# Designing a minibinder against cleavage and polyadenylation specificity factor subunit 2

The target is cleavage and polyadenylation specificity factor subunit 2 from Rhabditida, possibly a single domain of it.

Target sequence: MSSVVKLEALSGVKDEGPLCYLLQIEETFLLLDCGWDEKFDMAYIESIKSRIPQISAVLITHPDQPHLGALAYLVKYCDLTAPVYCTVPVYKMGMMFMYDWINSLISVENFELFTLDDVDVAFDRMQKLKFNQTVSHCKNSIKL

Starting binder: MDPKILEVLMKLFGGNIKHSPSGAEIIEFAKVIQKAIREYLKKPDAETSEVSLEEMQELVKEFN

The two are predicted to dock like this:
């Protein structure tokens, strides 16, 4: 009669830490946000890492650290290859926030988990959603 | 957007969508889904849950 939807909170339900949710319906797994805390606790990465081969797509809803702070690390070191979707404002503000954050950490203390180049690569992967750039007729769906 | 991903999102918001959603609408769908997930998983022991598609559609509709 009806399909089953599996809901998981990899983080973000108990009022602690960054936001990261996984929704599964049929064969499709959607990762909703992939944030990181200010201390870069690797436990958040470990909770996501084993699920990465299953992820069909990532949707990013907000431009700040609790929603996308782990993206660069996941792309660089965890082999996240799924398409990443966000709006143009989230893309632009997210890039700016990450640059400000990482530059501030570099100037005050050692920061070695990833580089600004890693942020550039991850953000170049993003599919920026616009009104007139919805799913095109055939080619993108076949090749992806 | 991958048509399979769009199909999943349309199932969750399904019967009331008459045209292809814009990118902004797709991200608003994701925000509504996140709100629904947070409300559904507030139980002390819940980190994972399974719901029917119909129940999920009702939850999503409640949060708009």
């Amino acid at each position: 009669m009806s399909s089953v939807v599996k809901l998981e909170a990899l983080s973000g339900v108990k009022d602690e830490g960054p936001l990261c949710y996984l929704l599964q319906i049929e064969e499709t797994f959607l990762l909703l946000d992939c944030g990181w805390d200010e201390k870069f606790d690797m436990a958040y990465i470990e909770s996501i890492k084993s699920r990465i081969p299953q992820i069909s797509a990532v949707l990013i809803t907000h431009p700040d650290q609790p929603h996308l702070g782990a993206l660069a690390y996941l792309v660089k070191y965890c082999d996240l290859t799924a398409p990443v979707y966000c709006t143009v404002p989230v893309y632009k503000m997210g890039m700016m926030f990450m640059y400000d954050w990482i530059n501030s950490l570099i100037s005050v203390e050692n920061f070695e988990l990833f580089t600004l180049d890693d942020v550039d690569v991850a953000f170049d992967r993003m599919q920026k959603l616009k009104f007139n750039q919805t799913v095109s007729h055939c080619k993108n769906s076949i090749k992806l | 957007m991958d048509p399979k991903i769009l199909e999943v999102l349309m199932k969750l918001f399904g019967g009331n969508i008459k045209h292809s959603p814009s990118g902004a609408e797709i991200i608003e769908f994701a925000k509504v889904i996140q709100k629904a997930i947070r409300e559904y998983l507030k139980k002390p022991d819940a980190e994972t849950s399974e719901v029917s598609l119909e129940e999920m559609q009702e939850l999503v509709k409640e949060f708009n």

Every structure here is computed, and every change in binding reflects a model's assessment of the interface rather than a measurement.

## The strand and the start of the third helix

What happens with S52G/L53F? Binder S52 only grazes target S2 and S3, while L53 bonds to the backbone of target S3 and packs against S3, V5 and I25. Predicted binding is about the same, so the starting design remains the running best. F53 keeps those contacts and adds target M1, suggesting that this spot accommodates a larger hydrophobic group.

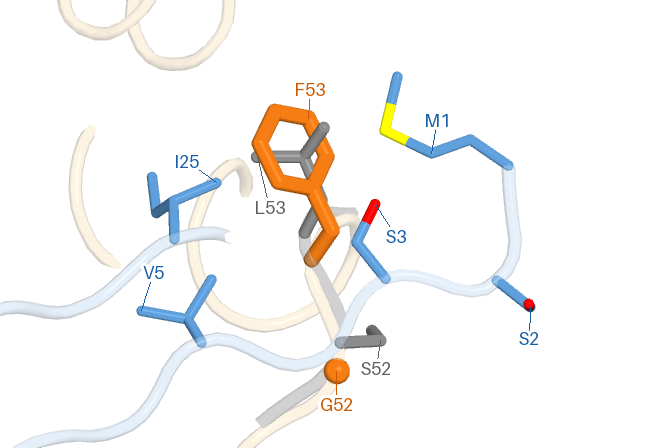
L53F and S52G beside target M1, S2, S3, V5 and I25, with old side chains in gray, new ones in orange and target residues in blue. Dashes in these pictures mark polar contacts in a single prediction; a bond that most other predictions lack is treated as absent in the text.

How about a small polar residue there, in I37L/L53S? Binder I37, in the second helix, rests on target L7 and Y21. The calculation disfavors this variant. L37 retains both partners, whereas S53 hydrogen bonds to target S3 but no longer reaches V5 or I25. Lost hydrophobic packing is the likelier cause, though neither mutation is tested alone.

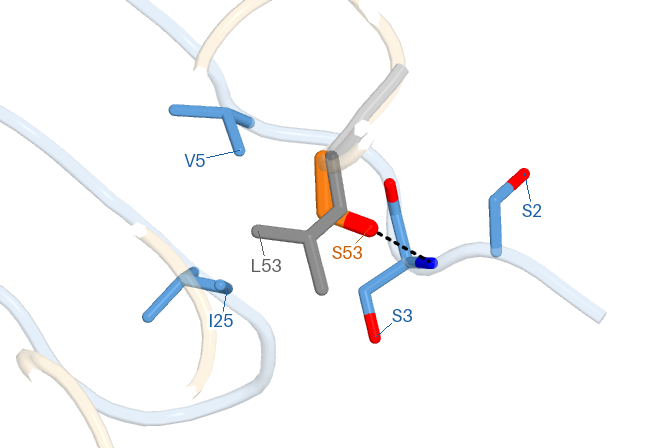
L53S near target S2, S3, V5 and I25.

## The first helix and the loops

What does I5L/L12Y do to the first helix? Binder I5 packs against target L30, S56 and A57, and L12 just brushes L23. The pair is predicted to impair binding. Y12 gains contacts with target I25 and E26, including a hydrogen bond to E26, while L5 trades S56 and A57 for Y85. Leucine's different branching may fit less well, although the tyrosine could also be responsible.

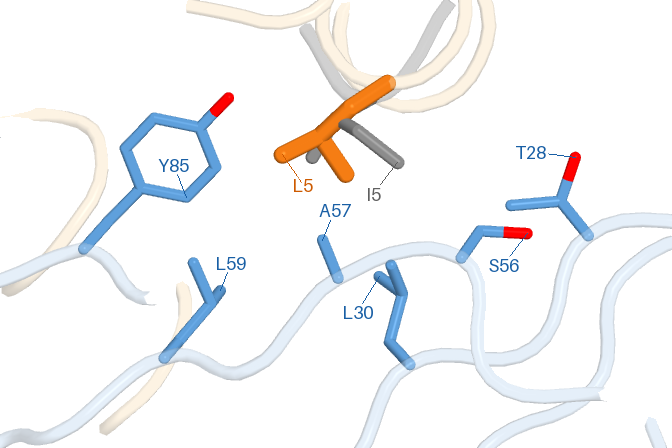
I5L among target T28, L30, S56, A57, L59 and Y85.

Does one extra methylene matter in D2E? Binder D2, in the opening loop, makes a backbone hydrogen bond with target Y85. Predicted binding hardly changes. E2 keeps the bond, which plausibly depends little on side-chain length.

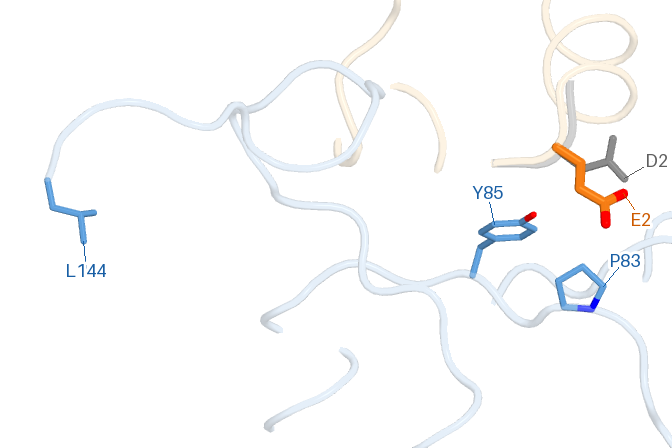
D2E near target P83, Y85 and L144.

And removing a charge with D45N? Binder D45 lies in the loop after the second helix, at the edge of target K14's reach. The calculation is essentially indifferent. N45 has no stable target contact, so this charge probably contributes little.

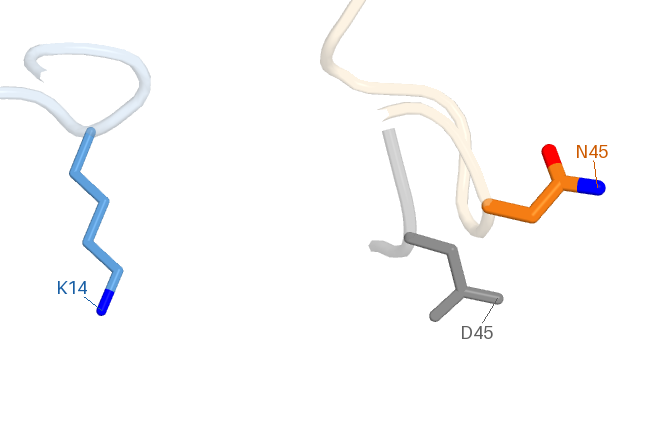
D45N beside target K14.

Can both helices take polar residues, as in V8T/I33E? Binder V8 sits against target I25 and T28, and I33 against L32. Predicted binding is far weaker. The model cannot place the binder reliably, leaving no contacts to interpret. Burying a hydroxyl and a carboxylate against largely hydrophobic surfaces is probably costly, but their shares cannot be separated.

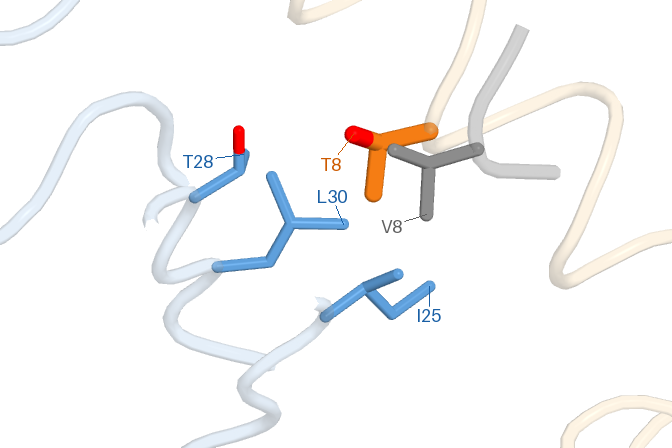
V8T with target I25, T28 and L30.

What about aromatic bulk, with M1W/V8F? Binder M1 leans on target Y85 and L129, and V8 on I25 and T28. The change is computed to be unfavorable. W1 adds target V135 and F8 adds L23, Q24 and L30, yet binder D2 loses its bond to Y85 and I5 leaves L30. The rings may gain their contacts by displacing their neighbors.

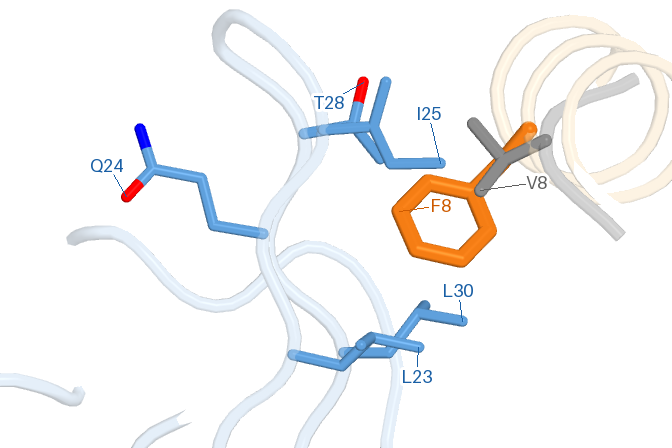
V8F against target L23, Q24, I25, T28 and L30.

## The helical face

How does L9Y/I27E fare? Binder L9 scarcely meets target L30, but I27, early in the second helix, packs against T61, C86, T87 and L129. Predicted binding stays roughly level. Y9 finds no lasting partner, and E27 contacts only target T87, through packing and a hydrogen bond. That bond may offset the lost packing, or this site may simply be tolerant.

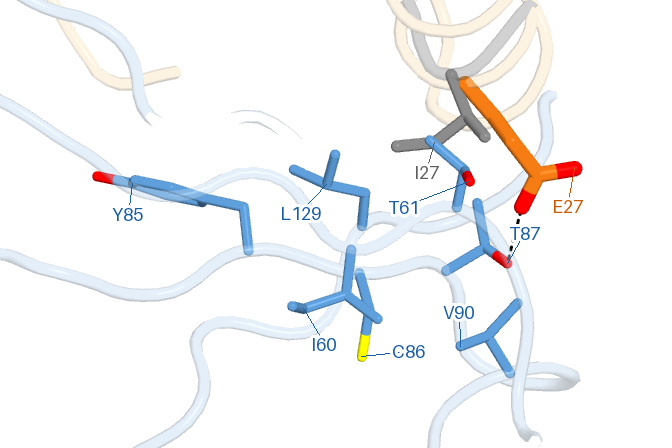
I27E amid target I60, T61, Y85, C86, T87, V90 and L129.

Where does I27L/A30K lead? Alongside I27 and its four partners, the small binder A30 lies against target L59. This variant is disfavored by the calculation. L27 touches target T61 and F131, and K30 forms a salt bridge with D33 and a hydrogen bond with T61. However, the binder shifts, and its K31 leaves target T61 and H62. Lysine may be too long for the space alanine occupies.

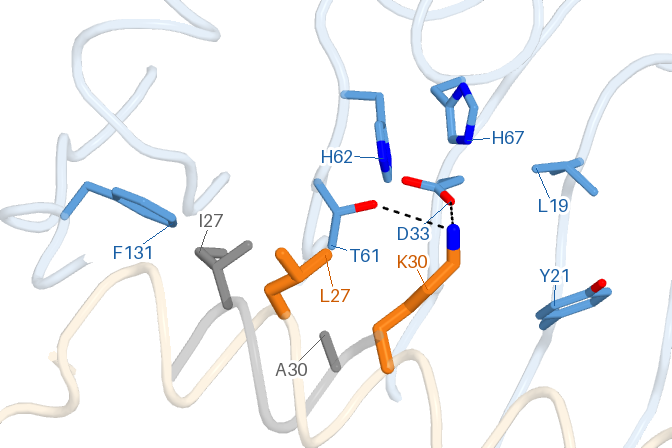
I27L and A30K with target L19, Y21, D33, T61, H62, H67 and F131.

Does a different partner change things for phenylalanine, in V8F/S52Y? Binder V8 again starts on target I25 and T28, and S52 at the fringe of S2 and S3. Predicted binding is weaker. F8 spreads over the same five target residues as before, and Y52 packs on target S2 and V4. As the mutation common to two disfavored variants, V8F is the natural suspect, though these contacts do not show why.

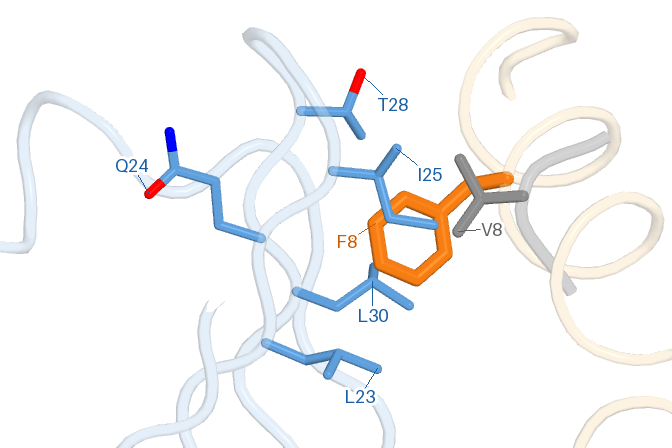
V8F surrounded by target L23, Q24, I25, T28 and L30.

What follows from I5Q/K31E? Binder I5 covers target L30, S56 and A57, while K31 lies along T61 and H62. Together the mutations are predicted to impair binding. E31 keeps both partners despite its reversed charge. Q5 hydrogen bonds to the backbone of target S56 and still touches A57, but gives up L30. A polar amide may be a poor substitute for isoleucine here, although the charge reversal could contribute.

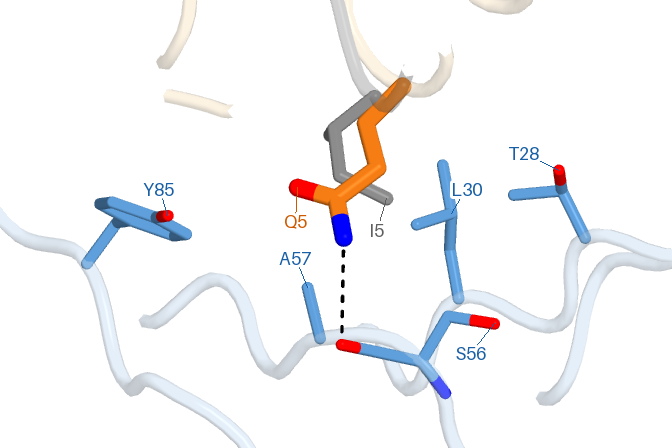
I5Q near target T28, L30, S56, A57 and Y85.

## The second helix and its surroundings

What does L41Y do at the end of the second helix? Binder L41 packs against target E8, A9 and V13. The mutation is predicted to improve binding, and this variant becomes the running best. Y41 still packs on target A9 and V13 and adds a hydrogen bond to the backbone of L7. Tyrosine probably suits the site because its ring covers nonpolar surface while its hydroxyl can reach a polar backbone. The gain comes even though binder E47 loses its backbone bond with target A9.

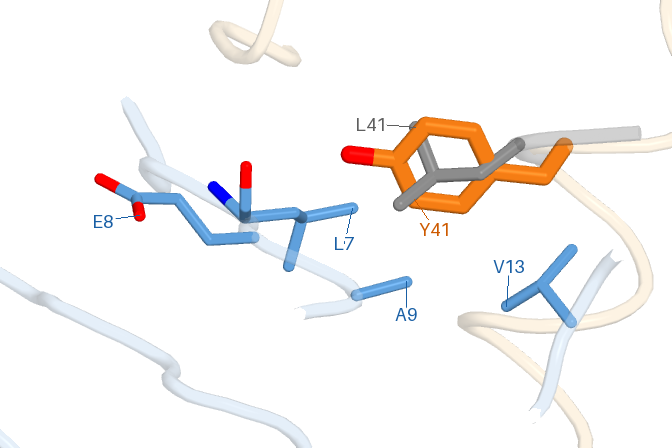
L41Y beside target L7, E8, A9 and V13.

With Y41 in place, what comes of K4R/Q34A? Binder K4 now only skims target T28, while Q34 packs on Y21 and L32 and hydrogen bonds to D33 and the L32 backbone. The calculation favors the pair, and both mutations join the running best. R4 packs against target T28, A34 keeps only Y21, and binder I33 gains target L23. A smaller residue at 34 may let the helix settle, or arginine may supply the benefit; neither is tested separately.

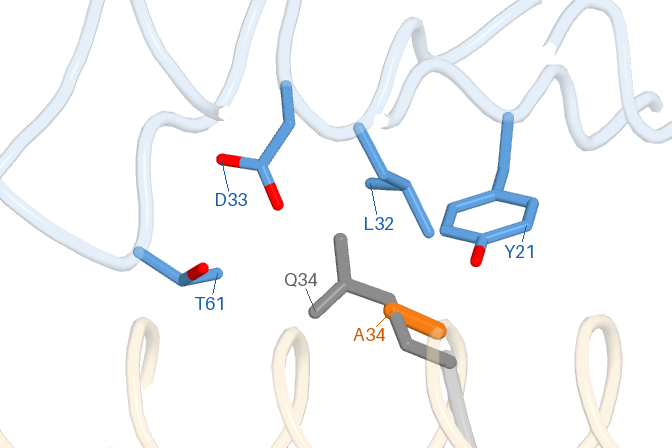
Q34A with target Y21, L32, D33 and T61.

## The strand edge and its flanking helices

How does the running best take D2N/L53R? Binder D2 has its backbone bond with target Y85, and L53 bonds to the S3 backbone and packs on S3 and V5. The variant is computed to be strongly unfavorable, so it is dropped. Both backbone bonds survive, but R53 loses the packing. With phenylalanine tolerated and the serine variant disfavored, position 53 appears to need a hydrophobic side chain, although D2N may share the blame.

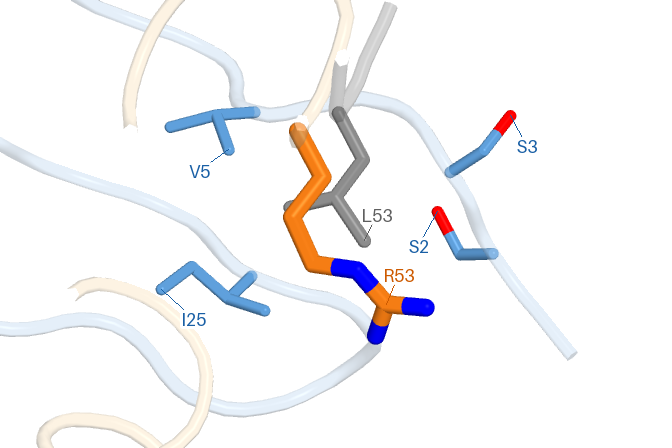
L53R near target S2, S3, V5 and I25.

What if two side chains shrink, in I37V/Y41L? Binder I37 now touches target L7, A9 and Y21, while Y41 bonds to the L7 backbone and packs on L7, E8, A9 and V13. Predicted binding is much weaker. V37 loses target A9, and L41 loses V13 and the hydrogen bond. This agrees with the gain from L41Y alone, and the shorter valine may add to the cost.

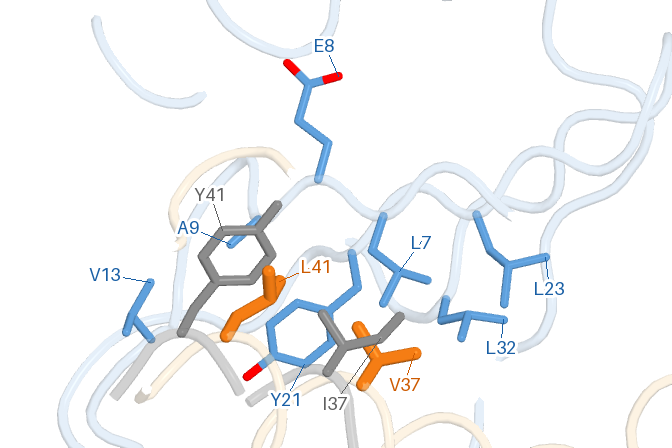
Y41L and I37V with target L7, E8, A9, V13, Y21, L23 and L32.

Does V32L/K42R make a difference? In the second helix, binder V32 has no consistent target contact, and K42 only grazes target V13. Predicted binding is practically unchanged, and neither mutation is kept. L32 still finds no partner, while R42 packs on target V13 and hydrogen bonds to its backbone. A bond at the rim may gain little over one with water.

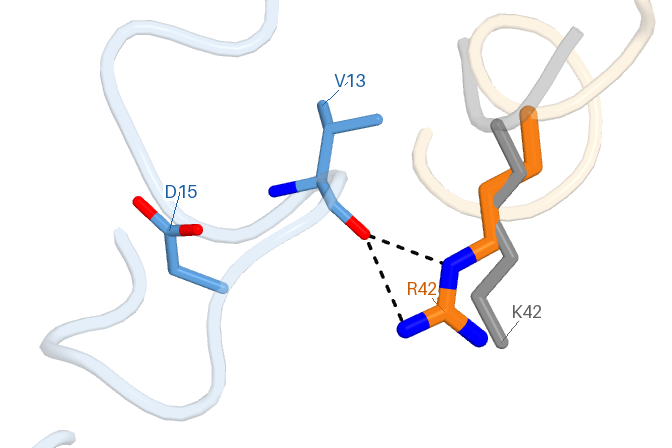
K42R beside target V13 and D15.

## What the target wants from a binder

The best design carries K4R/Q34A/L41Y. Its predicted binding is far stronger than the starting design's, and its interface is modelled with confidence.

Final binder: MDPRILEVLMKLFGGNIKHSPSGAEIIEFAKVIAKAIREYYKKPDAETSEVSLEEMQELVKEFN

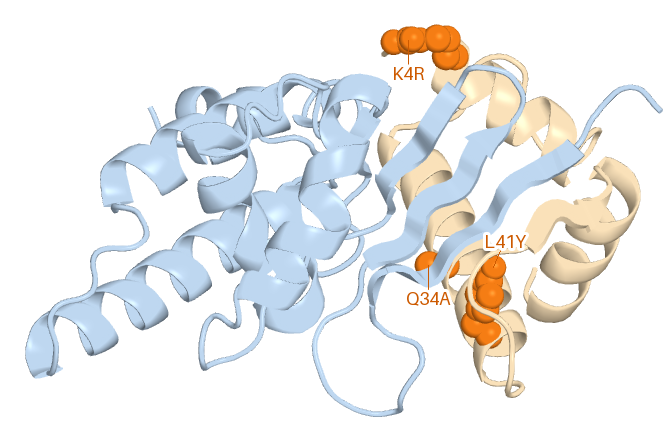
The final complex, with the target in pale blue, the binder in pale orange and side chains that differ from the start as orange spheres.

The predictions favor a binder that pairs its backbone with the target's edge strand, through binder S49, V51 and L53 against target L7, V5 and S3, and covers the adjoining surface with hydrophobic side chains. Binder I5 lies on target A57 and Y85, V8 on I25, T28 and L30, I33 on L23 and L32, and I37 on L7, A9 and Y21. Position 53 appears to need a hydrophobic residue, such as leucine or phenylalanine, against target V5.

The clearest single preference is tyrosine at binder position 41, combining packing with a hydrogen bond to the target L7 backbone. Arginine at 4 and alanine at 34 are favored as a pair, and alanine is the safer choice at 30. Positions 2, 9, 27, 32, 42, 45 and 52 each tolerate at least one substitution.

Mostly on the evidence of paired mutations, the predictions argue against polar or charged residues at 5, 8, 33 and 53, phenylalanine at 8 and lysine at 30. Added contacts do not by themselves bring stronger predicted binding, particularly when existing packing is disturbed.